Substitutions in a nanobody designed against a DUF4440 domain-containing protein

The target was a DUF4440 domain-containing protein from Actinomycetes.

Target sequence: MPDSEREAELLDAERTLQAAQRAGDVAALDQLLVDQLIAIGPQGGKHTKREDLAAHRDRTSVIEELVEEELDLLVVGSTGVTFFLGRVAGVFDGGPFAARLRYTRTWIHDDAHGWRVLAAHISPV

Starting nanobody, numbered sequentially along the chain: EVQLVESGGGVVQPGRSLRLSCAASGFTFRDKNMHWVRQAPGKGLEWIGNISPWFFTAYNPSLKSLVTISRDDSTNTLYLQMNSLRAEDTAIYYCARASSRRDEDGTFYFEYWGKGTLVTVSS

All structures and binding effects were computed rather than measured, and may be mistaken.

The double mutant Asn33Trp/Phe56Asp was predicted to be strongly affinity-reducing relative to the starting design. Binder Asn33, in CDR1, had rested against target Asp93 and hydrogen-bonded to it through its own backbone. Binder Phe56, in CDR2, had lain against target Phe97, Ala99, Leu101 and Pro124. The mutant could not be placed reliably on the target. A carboxylate would probably suit that nonpolar patch poorly, although the bulky tryptophan may also have contributed.

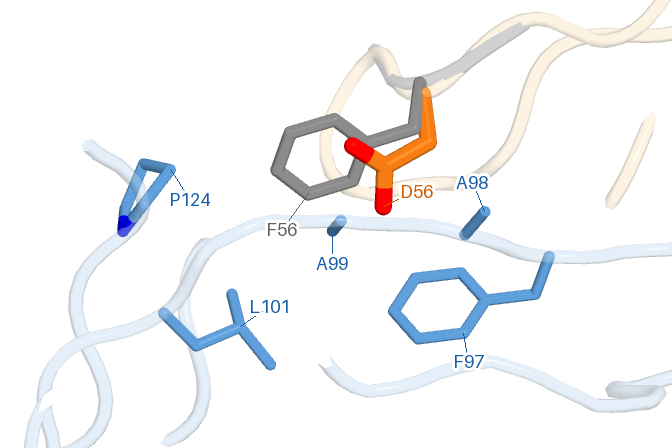
Phe56Asp laid onto the earlier pose, with the old side chain gray, the new one orange, and target Phe97, Ala98, Ala99, Leu101 and Pro124 blue. Here and below, any dashes link polar atoms that lie close in one sampled model; the text goes by what most predictions agree on, which may be fewer bonds.

The mutant Ala58Val/Arg102Leu showed a gain in predicted affinity and became the best design so far. In CDR2, Ala58 had contacted only target Pro96, whereas the larger valine also reached Phe97. In CDR3, Arg102 had hydrogen-bonded to the backbone of target Arg59, bringing two positive charges close together; leucine instead lay against target Val62 and Val91. Binder Asn33 gained a hydrogen bond to the backbone of target Phe92, and binder Phe108 exchanged contact with target Val91 for Gly95 and Pro96. Added nonpolar contact and relief of charge repulsion were both plausible causes.

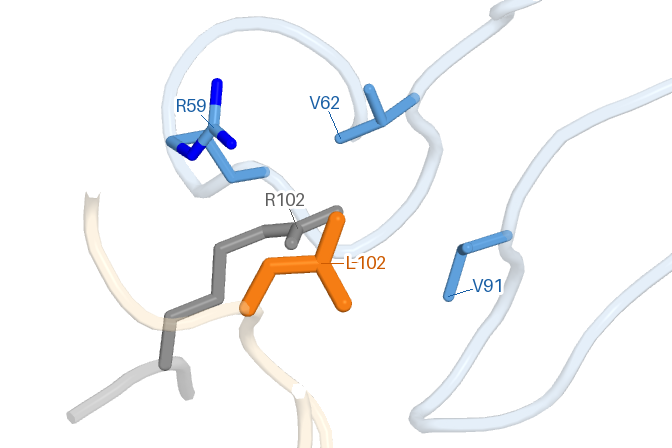
Arg102Leu with target Arg59, Val62 and Val91, the old binder laid onto the new pose.

When Lys32Thr was made on this new background, binding was predicted to be far poorer. Lys32, in CDR1, had formed a salt bridge with target Asp93, and no dependable binding mode emerged with threonine. Because this was a single substitution, it pointed to a need for lysine's reach and positive charge, both of which threonine lacks.

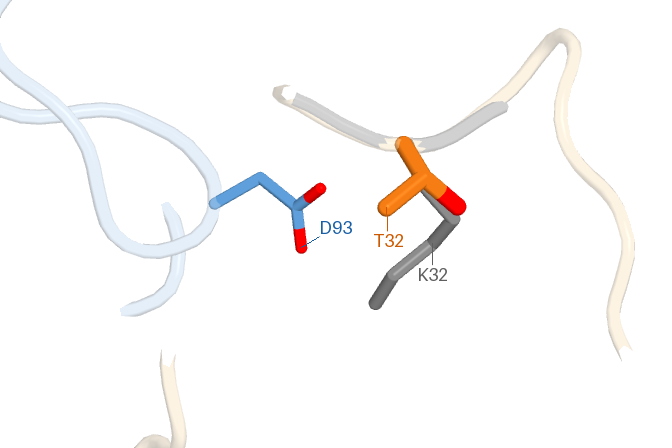
Lys32Thr laid onto the earlier pose, beside target Asp93.

Predicted affinity after Ser100His and Phe108Tyr stood about level with that of the best design so far, and neither CDR3 substitution was kept. Binder Ser100 had hydrogen-bonded to target Asp93, whereas histidine leaned against target Thr60. Tyrosine preserved the phenylalanine's contacts with target Gly94, Gly95 and Pro96 and added Val91. The two changes may each have been neutral, or may have offset one another.

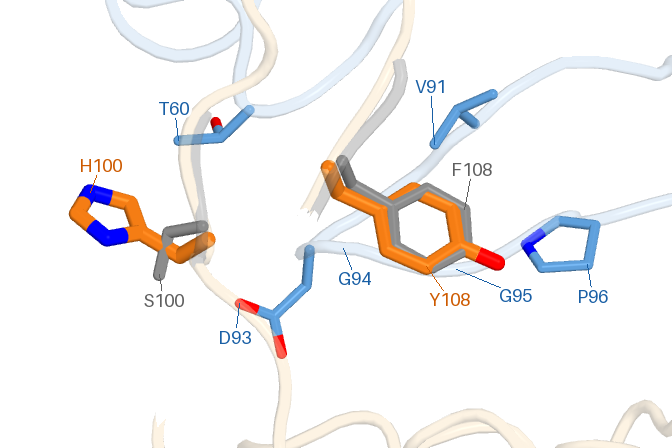
Phe108Tyr and Ser100His with target Thr60, Val91, Asp93, Gly94, Gly95 and Pro96.

With Ser99Lys, modelled binding came out stronger than for the best design so far, and the substitution was carried forward alongside Val58 and Leu102. Both serine and lysine at this CDR3 position only grazed target Asp93 and Gly94, so direct contact did not explain the gain. The changes lay in its neighbours: binder Ser100 gained packing against target Asp93 and a backbone-to-backbone hydrogen bond with Gly94, while binder Arg101 gained a hydrogen bond to the backbone of target Asp58. Lysine may therefore have acted indirectly, favoring a loop shape that fitted the target more closely.

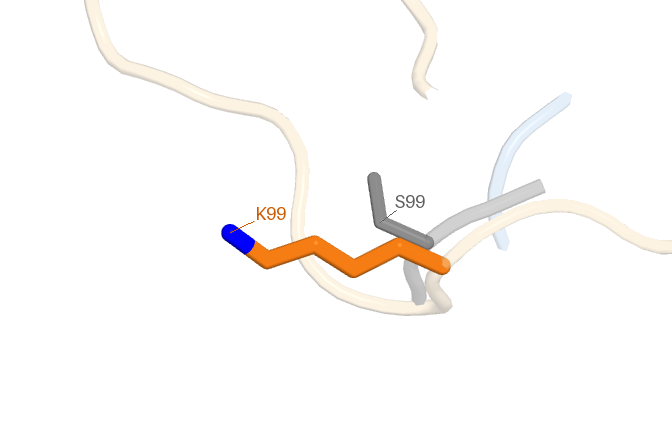
Ser99Lys, with no target residue near enough to be drawn.

Asn50His was predicted to be strongly affinity-reducing and was discarded. Asn50, in CDR2, had both touched target Pro96 and hydrogen-bonded to its backbone, whereas the mutant had no well-defined position on the target. Histidine can also donate a hydrogen bond, but its larger, rigid ring probably could not reproduce the fit of the small amide.

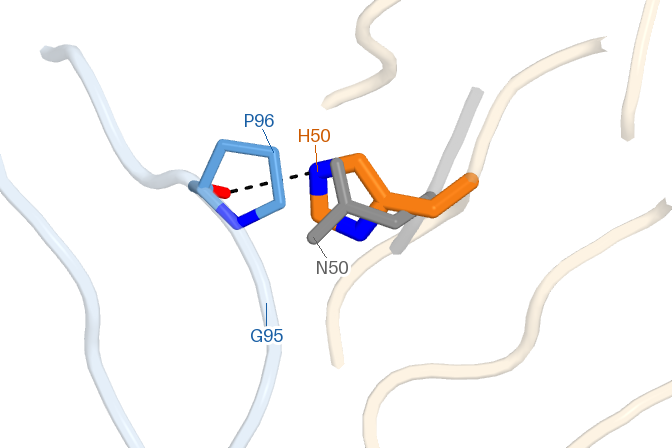
Asn50His with target Gly95 and Pro96.

The mutant Val58Ala/Leu102Arg, which restored two starting residues, showed a large loss in predicted affinity. Alanine kept contact with target Pro96 but no longer reached Phe97. Arginine retained the backbone hydrogen bonds that leucine by now made to target Arg59, kept the contacts with Val62 and Val91, and added a salt bridge to target Glu64. Nearby, the backbone of binder Asp103 lost its hydrogen bond to target Arg59. The new salt bridge was evidently not enough to offset the other changes.

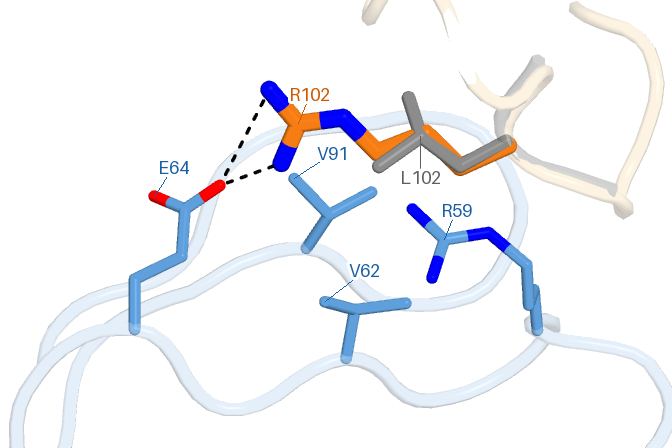
Leu102Arg with target Arg59, Val62, Glu64 and Val91.

When Phe55Gly and Lys99Ser were made together, binding was expected to be far poorer than for the best design so far. Phe55, in CDR2, had only brushed target Gln43, and binder Lys99 had been similarly peripheral to target Asp93 and Gly94, yet the mutant gave no reliable complex. Such slight contacts did not account for the result. Undoing the earlier gain at position 99 probably contributed, and a flexible glycine may have loosened the loop between binder Trp54 and Phe56.

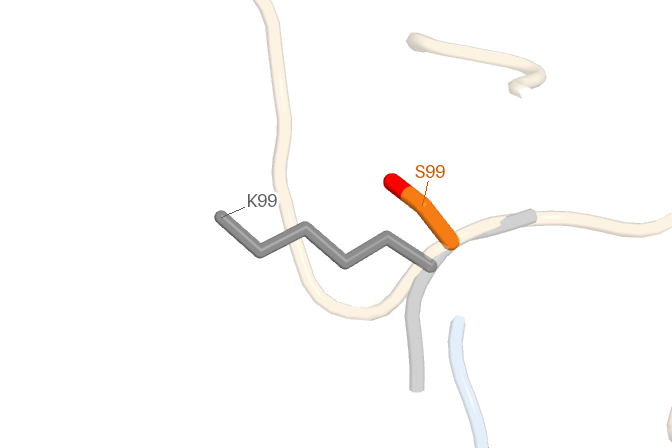
Lys99Ser laid onto the earlier pose, with no target residue near enough to be drawn.

Computed affinity after Val58Ile and Glu104Tyr stood below that of the best design so far. Isoleucine met the same target residues as valine, Pro96 and Phe97, so its extra carbon found no new partner. Glu104, in CDR3, had made marginal contact with target Arg59, while tyrosine made no lasting contact. Hydrogen bonds from binder Arg101 to target Asp58 and from binder Asp103 to target Arg59 disappeared. Removing a negative charge near that target arginine may have unsettled CDR3, though a cost from isoleucine could not be excluded.

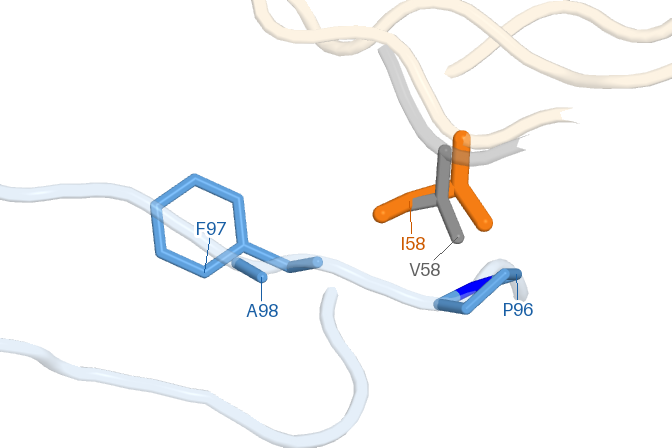
Val58Ile with target Pro96, Phe97 and Ala98.

With Lys32Asn and Asp103Gln, predicted binding came out much weaker than for the best design so far. Binder Lys32 had supplied the salt bridge to target Asp93, and the backbone of binder Asp103 had hydrogen-bonded to target Arg59. The mutant's placement was uncertain, as it had been with Lys32Thr. Loss of the positive charge was a likely shared cause, although the effect of Asp103Gln was not isolated.

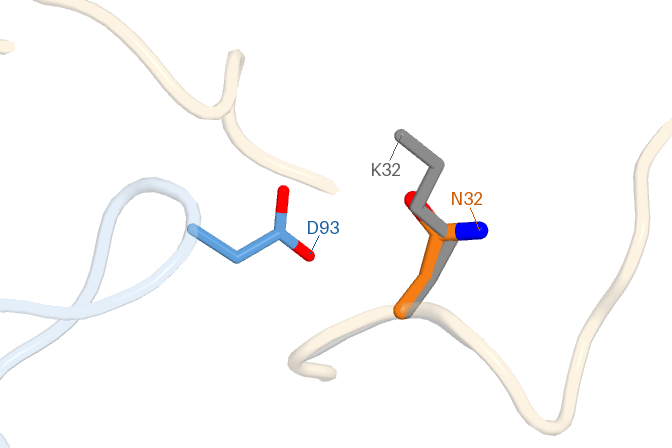
Lys32Asn laid onto the earlier pose, beside target Asp93.

Phe108Leu was predicted to be roughly affinity-neutral and was not adopted. The CDR3 phenylalanine had spread across target Val91, Gly94, Gly95 and Pro96, whereas leucine reached only Gly94. The ring's broader coverage apparently added little, and a smaller hydrophobic side chain served about as well.

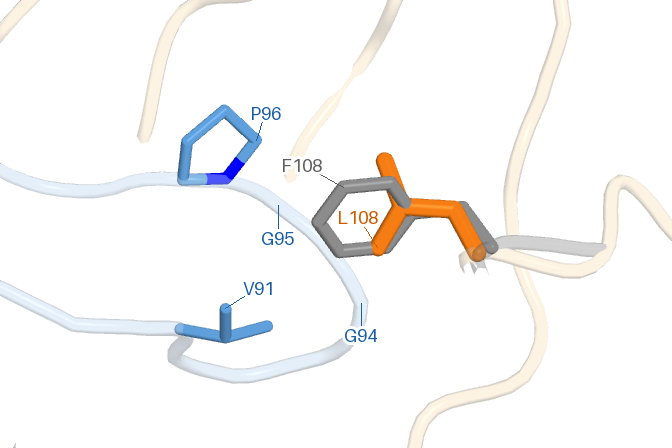
Phe108Leu with target Val91, Gly94, Gly95 and Pro96.

The mutant His35Gln showed a large loss in computed affinity. His35, in CDR1, had hydrogen-bonded to the backbone of target Gly94, while glutamine only skimmed Gly94, Gly95 and Pro96. The effect spread along the binder loop: Lys32 lost its salt bridge to target Asp93, and Asn33 lost its packing and its own backbone's hydrogen bond to that residue. Asn33 instead bonded to the backbone of target Asp93 and touched Gly95. Histidine thus appeared to help hold CDR1 in register with this target loop.

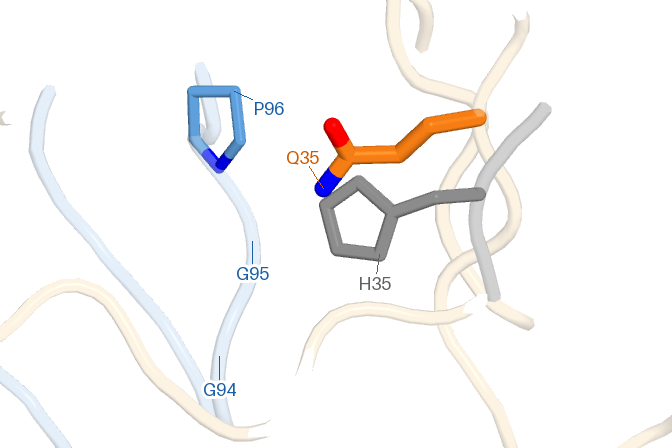
His35Gln with target Gly94, Gly95 and Pro96.

When Pro53Leu and Ser100His were combined, binding was predicted to be far poorer. Leucine, like the CDR2 proline it replaced, contacted target Phe92. Histidine kept the serine's packing against target Asp93 and its backbone bond with Gly94, but lost the side-chain hydrogen bond to Asp93. Binder Arg101 traded its bond to the backbone of target Asp58 for a salt bridge with that residue, and binder Leu102 lost its hydrogen bonds to target Arg59. Since Ser100His had been tolerated in an earlier pairing, loss of proline's rigidity was a reasonable suspect, but CDR3 had since gained contacts that histidine may have disturbed.

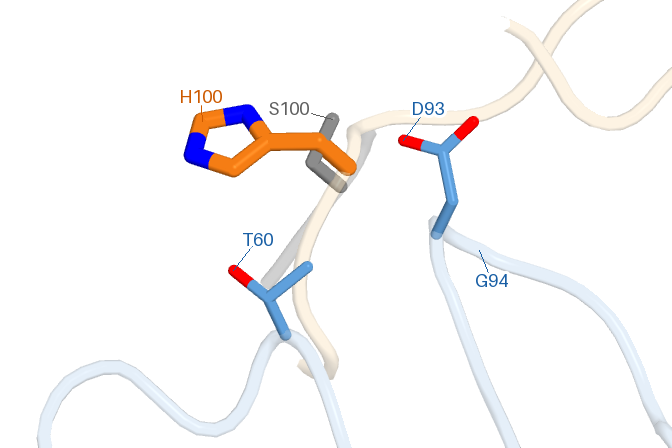
Ser100His with target Thr60, Asp93 and Gly94.

Predicted affinity after Pro53Ser and Val58Ala stood far below that of the best design so far. Serine made only glancing contact with target Gln43 and Phe92, where proline had sat against Phe92, and alanine again fell short of target Phe97. Binder Trp54 lost target Phe92 and gained Ile122, and binder Asp103 lost its hydrogen bond to target Arg59. Both substitutions reduced nonpolar contact with the target's phenylalanines, which plausibly explained the loss.

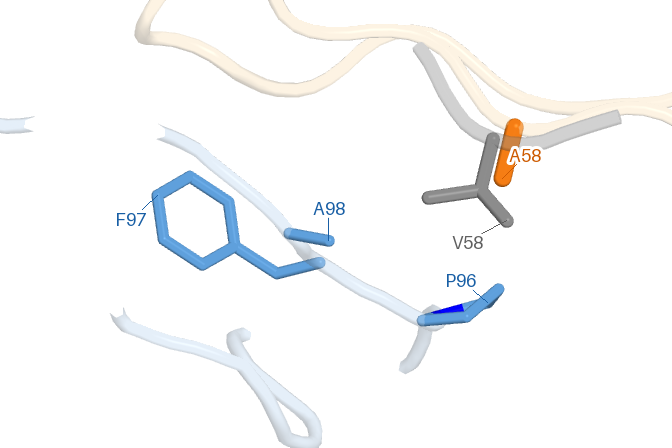
Val58Ala with target Pro96, Phe97 and Ala98.

With Pro53Ile and Glu104Ser, modelled binding came out weaker than for the best design so far. Isoleucine preserved the contact with target Phe92, but serine lost the glutamate's faint contact with target Arg59. Binder Leu102 gained packing against that arginine, while binder Arg101 and Asp103 lost their hydrogen bonds to target Asp58 and Arg59, respectively. The same bonds had vanished in the mutant containing Glu104Tyr, suggesting a supporting role for the glutamate, although it was never changed alone.

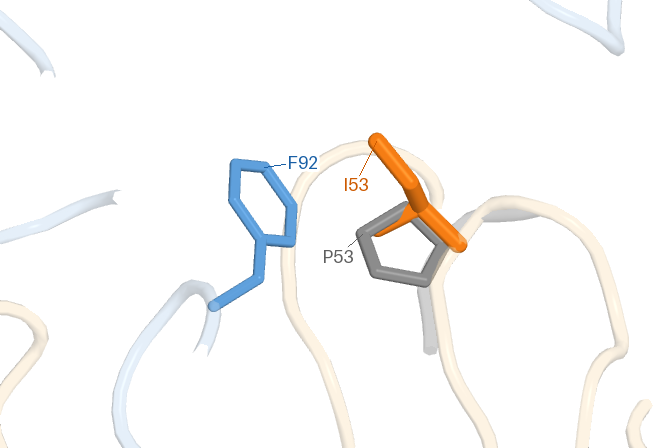
Pro53Ile with target Phe92.

The pair Phe55His and Leu102Gln was predicted to be about affinity-neutral and was not kept. Histidine, like phenylalanine, scarcely met target Gln43. Glutamine retained leucine's backbone hydrogen bonds to target Arg59 and its contacts with Val62 and Val91. Binder position 102 therefore did not seem to require a fully hydrophobic side chain, perhaps because glutamine's methylene groups could provide similar packing.

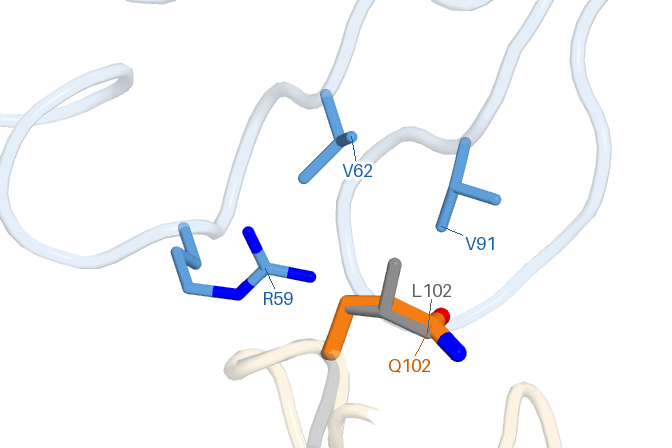
Leu102Gln with target Arg59, Val62 and Val91.

The best design overall carried Ala58Val, Ser99Lys and Arg102Leu. It was predicted to bind far better than the starting nanobody, and its interface was modelled with confidence.

Final sequence: EVQLVESGGGVVQPGRSLRLSCAASGFTFRDKNMHWVRQAPGKGLEWIGNISPWFFTVYNPSLKSLVTISRDDSTNTLYLQMNSLRAEDTAIYYCARAKSRLDEDGTFYFEYWGKGTLVTVSS

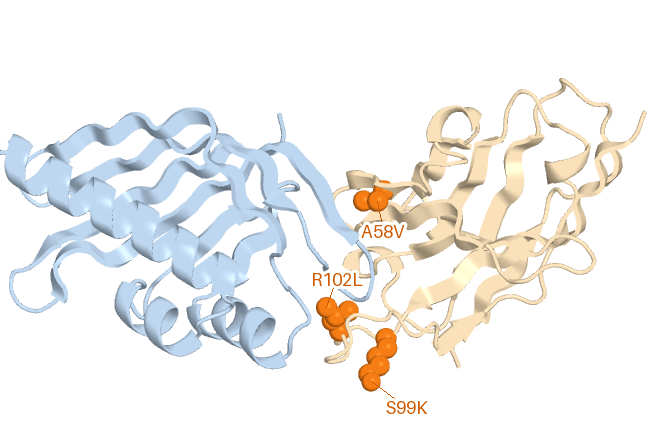
The whole final complex, with the target pale blue, the binder pale orange and the side chains that differ from the start as orange spheres.

Taken together, the predictions favored a binder that gripped the target segment from Val91 to Phe97 with closely fitted polar groups. On the binder, these were a positive Lys32 and a small hydrogen-bonding Ser100 facing target Asp93, with Asn33, His35 and Asn50 bonding to the target backbone. Single substitutions gave the clearest support for Lys32, His35 and Asn50. Nonpolar contact came largely from CDR2: Pro53 and aromatic Trp54 against target Phe92, aromatic Phe56 on the patch around target Phe97, and a medium-sized Val58 across target Pro96 and Phe97. In CDR3, the predictions favored lysine at 99, an uncharged residue such as leucine or glutamine at 102, and intact hydrogen bonds to target Asp58 and Arg59, while position 108 accepted either phenylalanine or leucine. They disfavored removing the charge at binder position 32, or replacing His35 with glutamine or Asn50 with histidine. On the less direct evidence of double mutants, they also disfavored a charge at binder position 56, tryptophan at 33, glycine at 55, alanine at 58, and replacement of Pro53 or Glu104.